The target was an EthD domain-containing protein from Sphingomonadales.

Target sequence: MTIKLMAIYATPDDTAAFEQHYETVHTPLVEKIPGLASLKITRSRQRLMGDRDIYLVAEMAFRDQATFDRAMASDENNAAGRDLANFAKGKVTLLIAED

Starting minibinder: MFEEVYKYIDKNERKLKRFKKELKKSDDDNSDKLEWVDYALELVKDFRKELKKLEKAYEDGEDADEVLEKLKEFRNKFNFEVVFPLELYNDDDD

Folding the sequences together gives this model.
């Protein structure tokens, strides 16, 4: 059973600043998280209908619950989590999913 | 070593309680945030229990390096489950 940590971002106040920070600072921090099996980043292209503002979805996959628990206790995850406040205050929803 | 971690937990518990009071004063529908804050306050109680267990292990002479590693992991989990979400909900500059 794969565990996913999902980060869903609303449209940033400054899209250019968001993209630069995300790519040059945040993504490298996320990629260091132990046990991370994949990082999938999907950007919204066009809203067809609905009232939820979704700009970017990041999916961080872990092979099982034990691997996920170890990742959440890691310094690497702590650094990535701490960085969210630098660019995503009030703009991010985090959830744990499974498939 | 432990005193700093207890103070860190206490600081964030006070922030949670202040945030809860502010949410209750607001005319906005804050039911989702209030539910999270109540959950987080229960987590704080669980985290204090775990910290007491780590402190007892240290006092009982368990390997200090292992206790310190567990304390680091404890703080990382507390940050992820309580501290960072609280900061992200509060989009003011603290």
């Amino acid at each position: 059973m794969t565990i996913k940590l999902m980060a869903i971002y609303a449209t940033p106040d400054d899209t250019a600043a968001f993209e630069q920070h995300y790519e040059t600072v945040h993504t490298p921090l996320v990629e260091k998280i132990p046990g991370l099996a994949s990082l999938k980043i999907t950007r919204s292209r066009q809203r067809l209908m609905g009232d939820r503002d979704i700009y970017l979805v990041a999916e961080m996959a872990f092979r099982d619950q034990a691997t996920f628990d170890r990742a959440m206790a890691s310094d690497e995850n702590n650094a990535a989590g701490r960085d969210l406040a630098n660019f995503a205050k009030g703009k991010v929803t985090l959830l744990i999913a499974e498939d | 070593m432990f005193e700093e971690v207890y103070k860190y937990i206490d600081k964030n518990e006070r922030k949670l309680k202040r945030f809860k009071k502010e949410l209750k004063k607001s005319d906005d529908d804050n039911s989702d945030k209030l539910e999270w804050v109540d959950y987080a306050l229960e987590l704080v109680k669980d985290f204090r229990k775990e910290l007491k267990k780590l402190e007892k292990a240290y006092e009982d002479g368990e390997d200090a390096d292992e206790v310190l590693e567990k304390l680091k992991e404890f703080r990382n989990k507390f940050n992820f489950e309580v501290v960072f979400p609280l900061e992200l909900y509060n989009d003011d500059d603290d």

All structures and binding outcomes described here were computed, not measured.

## Round 1: F80V, F84V

Two binder phenylalanines became valines. Phe80 had rested on the target's Leu5 and Met72, and Phe84 on its Asn78, Gly81 and Arg82. The pair was predicted to reduce affinity sharply. No reliable complex emerged, probably because valine is too short to replace the rings.

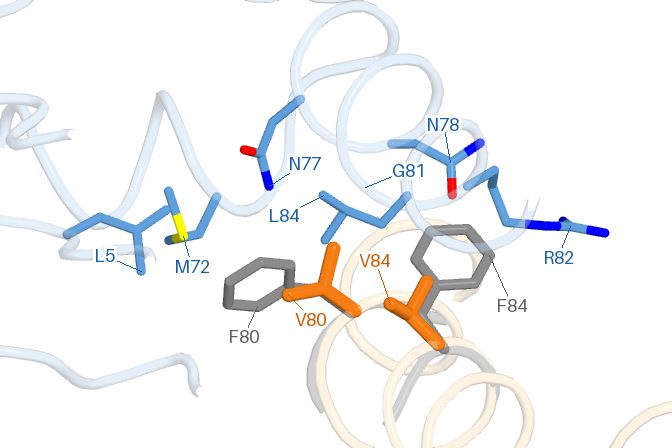
F80V and F84V (old side chains gray, new orange) near target Leu5, Met72, Asn78 and Arg82 (blue). Here and below, any dashes link polar atoms that lie close in one sampled model; the description keeps to bonds found in a majority of the models.

## Round 2: F80L, E87D

The starting design remained the parent. F80L replaced the ring on target Leu5 and Met72, while E87D shortened a glutamate grazing target Ala85 and Lys89. Predicted affinity fell. Leu80 reached Met72 but not Leu5, and binder Glu73 and Lys77 slipped off target Ala73, suggesting that position 80 needs reach as well as hydrophobicity.

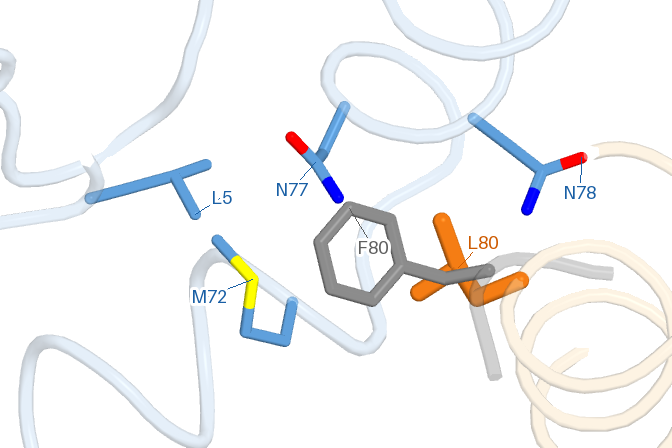
F80L beside target Leu5 and Met72.

## Round 3: K77Q, F84E

K77Q changed a lysine lying against target Ala73, and F84E the ring over target Asn78, Gly81 and Arg82. This was a major setback for predicted binding, leaving no dependable pose. Even with Arg82 nearby, glutamate probably substituted poorly for a broad nonpolar face.

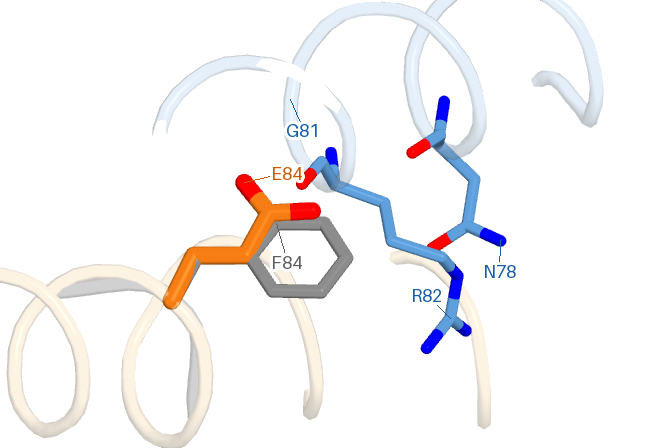
F84E, overlaid on the parent's pose, with target Asn78, Gly81 and Arg82.

## Round 4: W36S, K77L, F84I, D91P

In the binder, Trp36 had no lasting target contact, Lys77 met target Ala73, Phe84 covered target Asn78, Gly81 and Arg82, and Asp91 brushed the target's Lys89–Gly90 loop. Changing all four weakened modelled binding. Leu77 added target Met72, but Ile84 lost Asn78, a plausible cause, though removing Trp36 might also have unsettled the fold.

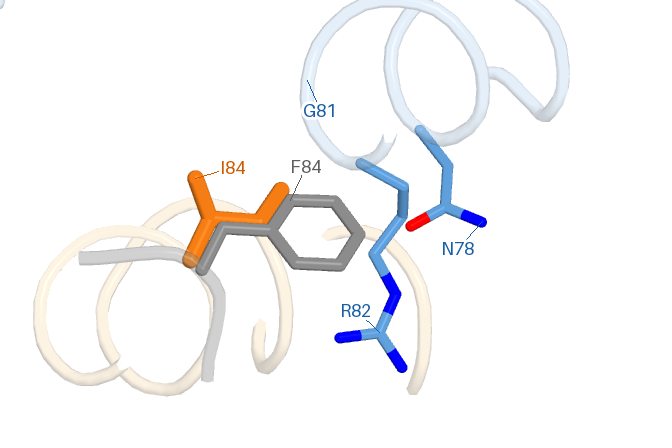
F84I against target Asn78, Gly81 and Arg82.

## Round 5: N76S, E87K, L88I, D92Q

Binder Asn76 had hydrogen-bonded to target Asp75 and the backbone of Ala73 and Ser74. Binder Leu88 sat among target Leu84, Ala85 and Val92, while Glu87 and Asp92 offered little or no contact. The changes were computed to destabilize binding severely, and the binder could not be placed reliably. Serine may have fallen short of those hydrogen bonds, or isoleucine's branching fitted badly.

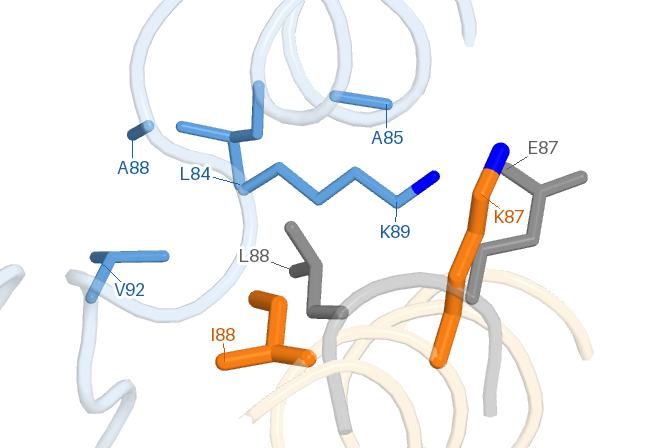
L88I and E87K near target Leu84, Ala85, Lys89 and Val92.

## Round 6: E35Q, E81L

These changes replaced two binder glutamates, neither in consistent contact with the target. The variant was predicted to bind better and became the parent. Leu81 and Lys77 now both met target Met72, Phe80 added target Asn77, and Glu87 settled on target Ala85. Nonpolar cover for the methionine was the likeliest reason, although E81L was not tested alone.

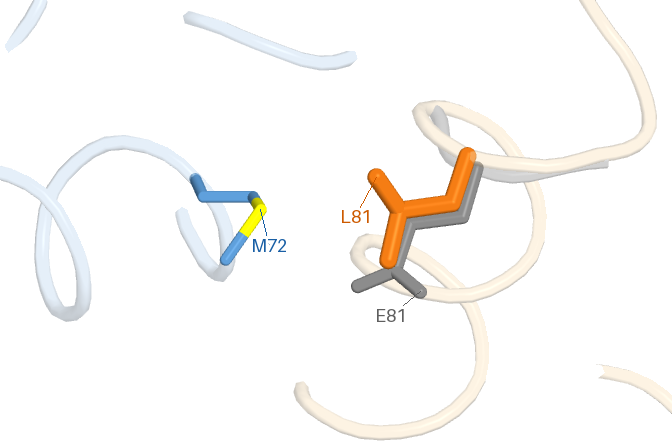
E81L beside target Met72.

## Round 7: K72R, E73Q

Binder Lys72 had formed a salt bridge with target Asp75, and Glu73 leaned on target Ala73. The changes were predicted to be affinity-neutral and were not kept. Arginine preserved the bridge and glutamine the packing, so position 73 apparently did not need its charge.

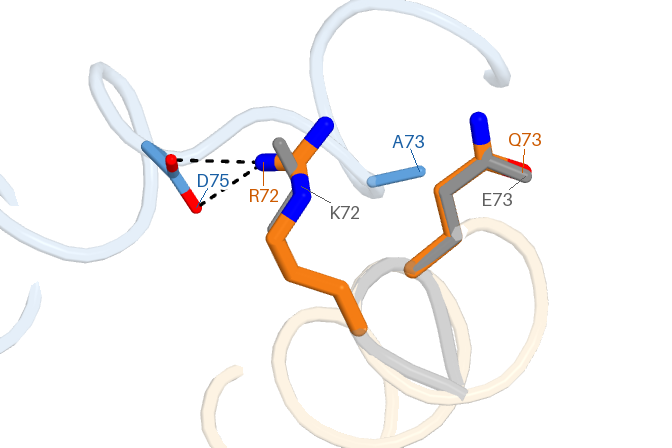
K72R and E73Q with target Ala73 and Asp75.

## Round 8: K72W, K77R, F80Y, D91E

Binder Lys72 had paired with target Asp75, Lys77 and Phe80 shared target Met72, and Asp91 skimmed target Lys89. Predicted affinity was badly compromised. Trp72 traded the salt bridge for a hydrogen bond, Arg77 lost Met72, and Tyr80 added target Gly81 and Leu94. Burying tyrosine's hydroxyl may have cost more than the extra contacts returned.

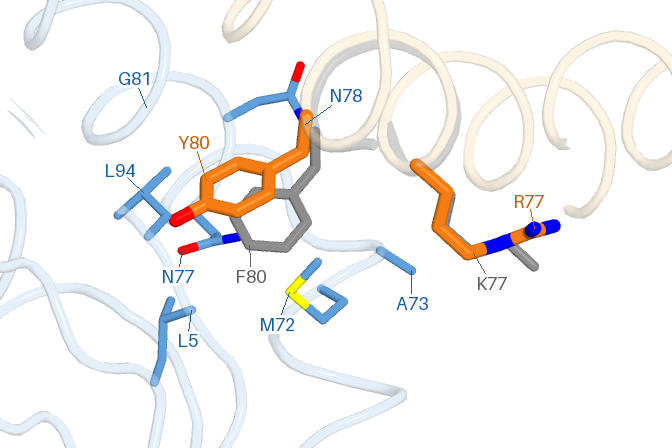
F80Y and K77R near target Leu5, Met72, Ala73, Gly81 and Leu94.

## Round 9: V67T, K72R, Y89L, D91P

Binder Val67 and Tyr89 had no persistent target contacts, Lys72 bridged to target Asp75, and Asp91 grazed target Lys89. Together the changes improved predicted binding, and all four entered the parent. Arg72 kept the bridge, Pro91 stayed peripheral, and binder Glu87 lost its contact with Lys89. These contacts did not explain the gain.

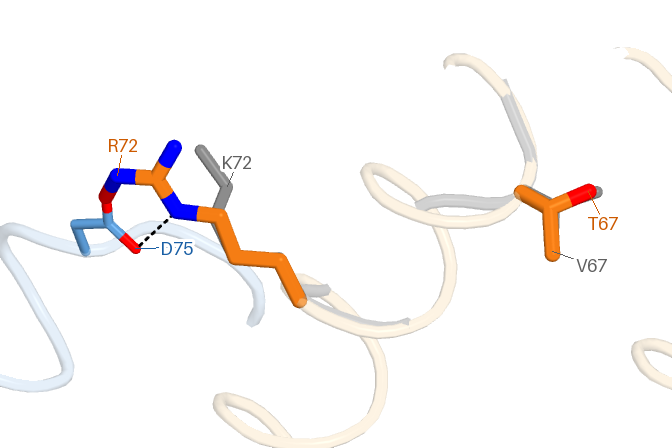
K72R and V67T, shown with target Asp75.

## Round 10: E73Q, L81I, E87D, P91N

Binder Glu73, Leu81 and Glu87 had touched target Ala73, Met72 and Ala85 respectively, with Pro91 just reaching target Lys89. The changes made the design bind worse in the prediction. Ile81 lost Met72, Asp87 lost Ala85, and binder Asn76 let go of target Ser74. Side-chain shape and length probably mattered, even with similar chemistry.

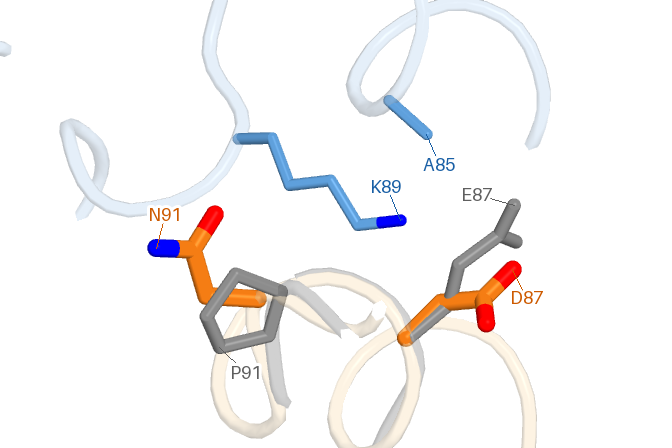
E87D and P91N near target Ala85 and Lys89.

## Round 11: M1G, R72K, K77L, F84I

Binder Met1 had no regular partner, Arg72 paired with target Asp75, Lys77 met target Met72 and Ala73, and Phe84 spanned target Asn78, Gly81 and Arg82. The computed verdict was weaker binding. Lys72 and Leu77 kept those partners, but Ile84 again missed Asn78, while binder Phe80 lost target Asn77 and Leu81 lost Met72. The smaller residue at 84 may have loosened the whole patch.

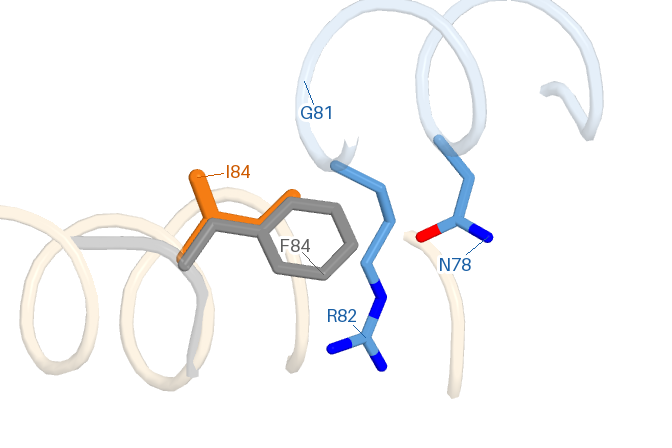
F84I beside target Asn78, Gly81 and Arg82.

## Round 12: N76Q, F80H

N76Q lengthened the amide bonded to target Ala73, Ser74 and Asp75, and F80H replaced the ring on target Leu5, Met72 and Asn77. The variant was predicted to bind far worse, with no convincing pose. A displaced amide, a more polar ring, or both could have been responsible.

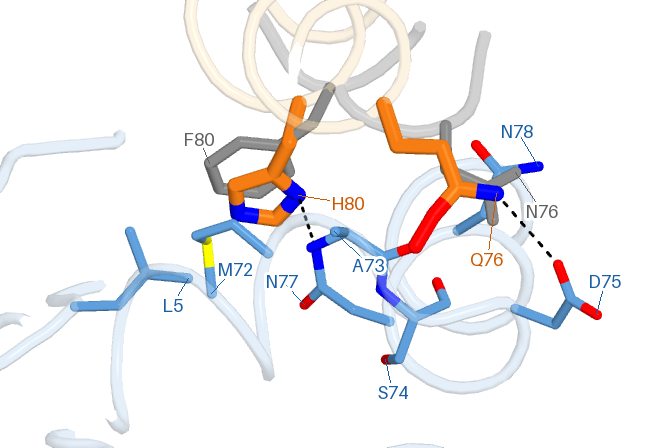
N76Q and F80H among target Leu5, Met72, Ala73, Ser74 and Asp75.

## Round 13: R72H, E73I, K77F, N79Q

Binder Arg72 had bridged to target Asp75, Glu73 and Lys77 flanked target Ala73, and Asn79 hydrogen-bonded to target Asn78. The set greatly reduced predicted affinity. Phe77 added target Asp69 and Gln79 kept its bond, but His72 formed no salt bridge and binder Asn76 lost target Ser74. Bulkier neighbors may have nudged Asn76 out of place.

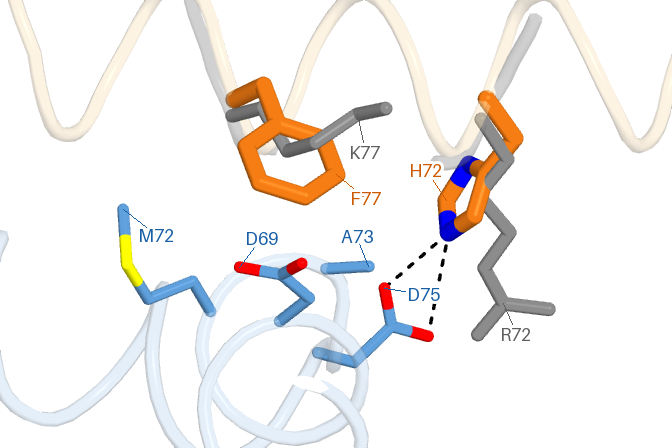
K77F and R72H with target Asp69, Met72, Ala73 and Asp75.

## Round 14: R72N, E73A, N76H, L88S

Binder Arg72, Glu73 and Asn76 had gripped the target's Ala73–Asp75 stretch, and Leu88 its Leu84, Ala85 and Val92. Modelled affinity dropped steeply, and no trustworthy complex remained. Histidine probably could not reproduce asparagine's hydrogen bonds, nor serine fill leucine's hydrophobic seat.

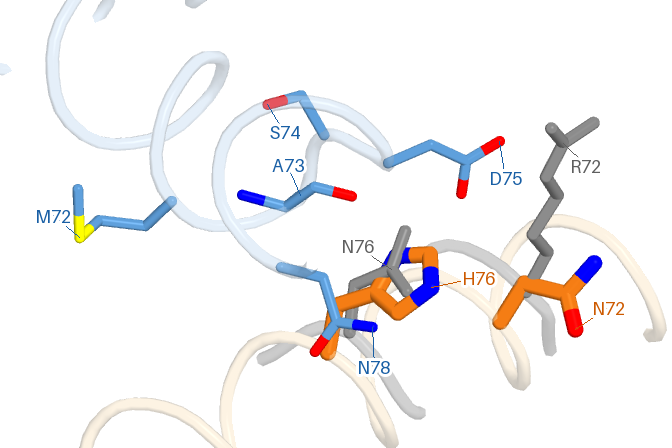
N76H and R72N near target Ala73, Ser74, Asp75 and Asn78.

## Round 15: R72N, P91D

R72N removed the charge paired with target Asp75, and P91D restored aspartate beside target Lys89. The effect on predicted binding was neutral, and the parent stayed. Asn72 hydrogen-bonded to Asp75, suggesting that the salt bridge was dispensable and that round 9's gain perhaps came from V67T or Y89L.

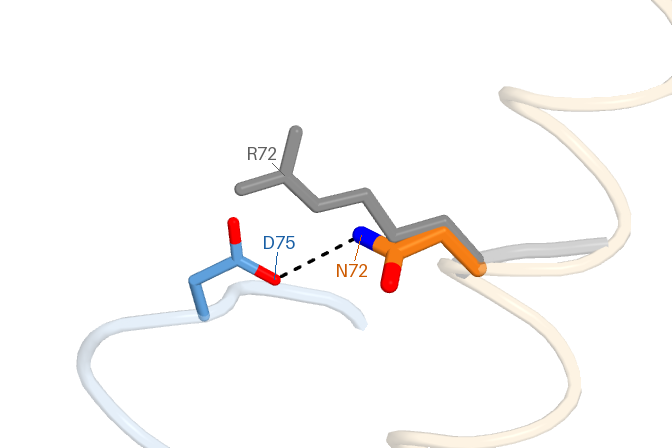
R72N beside target Asp75.

## Round 16: E73K, K77E, L88F, D93Y

Binder Glu73 and Lys77, both on target Ala73, swapped charges. Leu88 had nestled against target Leu84, Ala85 and Val92, and Asp93 brushed target Lys89. The changes made predicted binding much worse, with no settled pose. Phenylalanine may have overfilled leucine's site, though the charge swap could also have hurt.

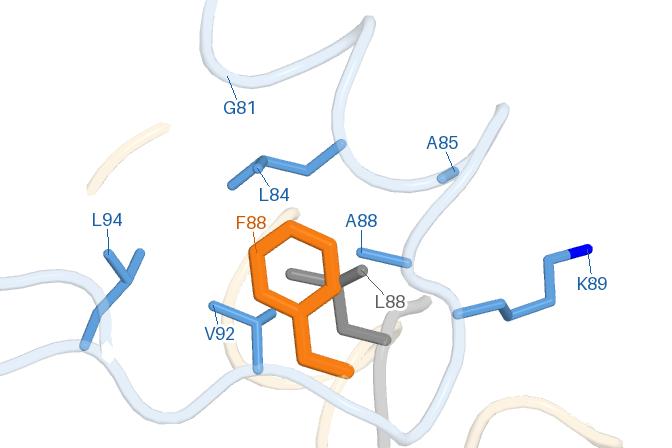
L88F among target Leu84, Ala85 and Val92.

## Round 17: E73D, D93E

Binder Glu73, on target Ala73, was shortened, and Asp93, grazing target Lys89, was lengthened. The computed verdict was neutral, so neither was kept. Asp73 still reached Ala73 and Glu93 remained marginal, suggesting that exact length mattered little at either position.

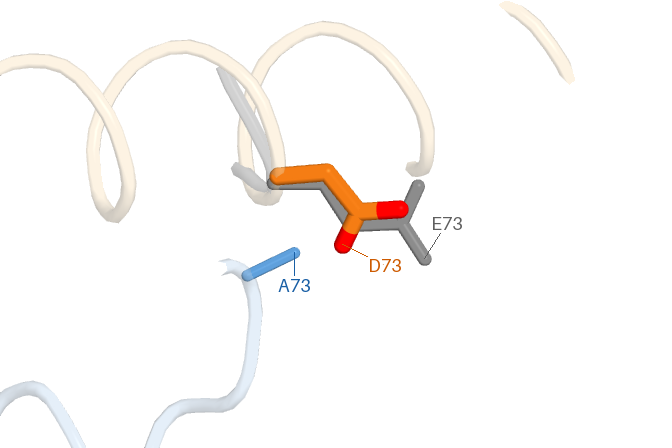
E73D beside target Ala73.

## Round 18: E73Q, F80E, E87S, N90K

Binder Phe80 had covered target Leu5, Met72 and Asn77. Glu73 and Glu87 touched target Ala73 and Ala85, and Asn90 skimmed target Lys89. The variant was expected to bind far worse and had no well-defined placement. Putting a charge against nonpolar Leu5 and Met72 was the likeliest problem.

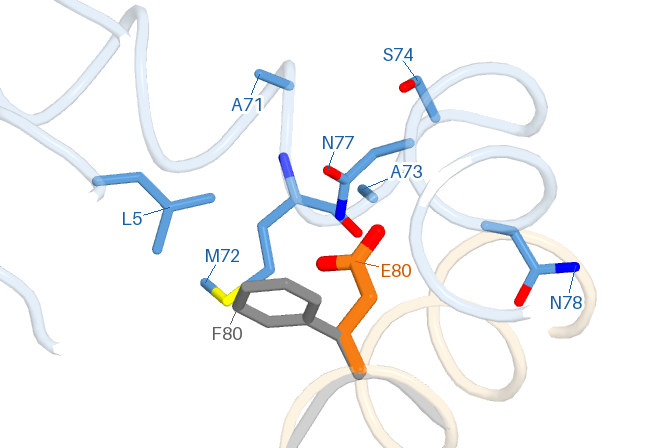
F80E, overlaid on the parent's pose, with target Leu5, Met72 and Asn77.

## Round 19: F84M, E87Y

Binder Phe84 had lain across target Asn78, Gly81 and Arg82, and Glu87 on target Ala85. The pair was predicted to lower affinity greatly. Met84 kept Gly81 but exchanged the others for target Leu84 and Leu94, while Tyr87 added target Lys89. Binder Asn79 lost its bond to Asn78 and Leu88 lost target Val92, so the new contacts apparently displaced more useful ones.

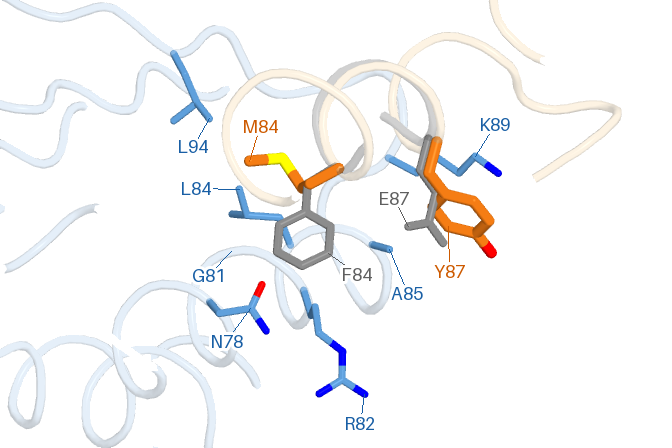
F84M and E87Y near target Asn78, Gly81, Leu84, Lys89 and Leu94.

## What this target wants

The best design was the round 9 parent, carrying E35Q, V67T, K72R, E81L, Y89L and D91P. It had a confidently modelled interface and was predicted to bind better than the start.

Final sequence: MFEEVYKYIDKNERKLKRFKKELKKSDDDNSDKLQWVDYALELVKDFRKELKKLEKAYEDGEDADETLEKLREFRNKFNFLVVFPLELLNPDDD

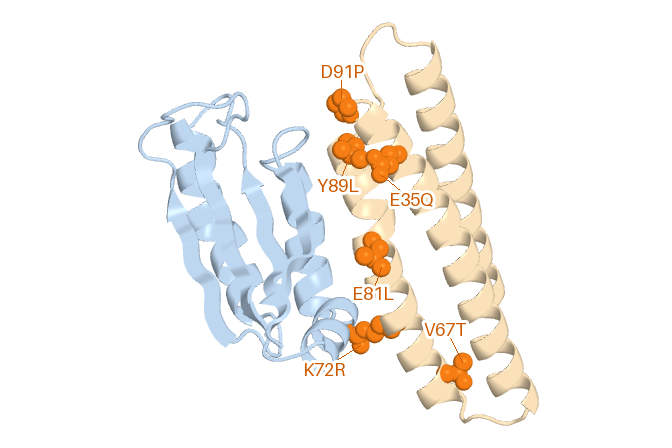
The final complex, with the target pale blue, the binder pale orange and side chains changed from the start as orange spheres.

The predictions favor an interface carried by four residues on the binder's third helix. Asn76 supplies a short amide for target Asp75 and the Ala73–Ser74 backbone. Phe80 sets a nonpolar ring against target Leu5 and Met72, and Phe84 lays another across target Asn78, Gly81 and Arg82. Leu88 fits against target Leu84, Ala85 and Val92, with its backbone bonded to target Gly90.

Around them, the predictions favor leucine at binder position 81 to cover target Met72, and a partner at 72 for target Asp75, whether lysine, arginine or asparagine. Position 73 tolerates glutamine or aspartate. Changes always came in groups, so individual preferences are inferred, but the predictions argue against smaller or more polar residues at 80 and 84, and against reshaping Asn76 or Leu88.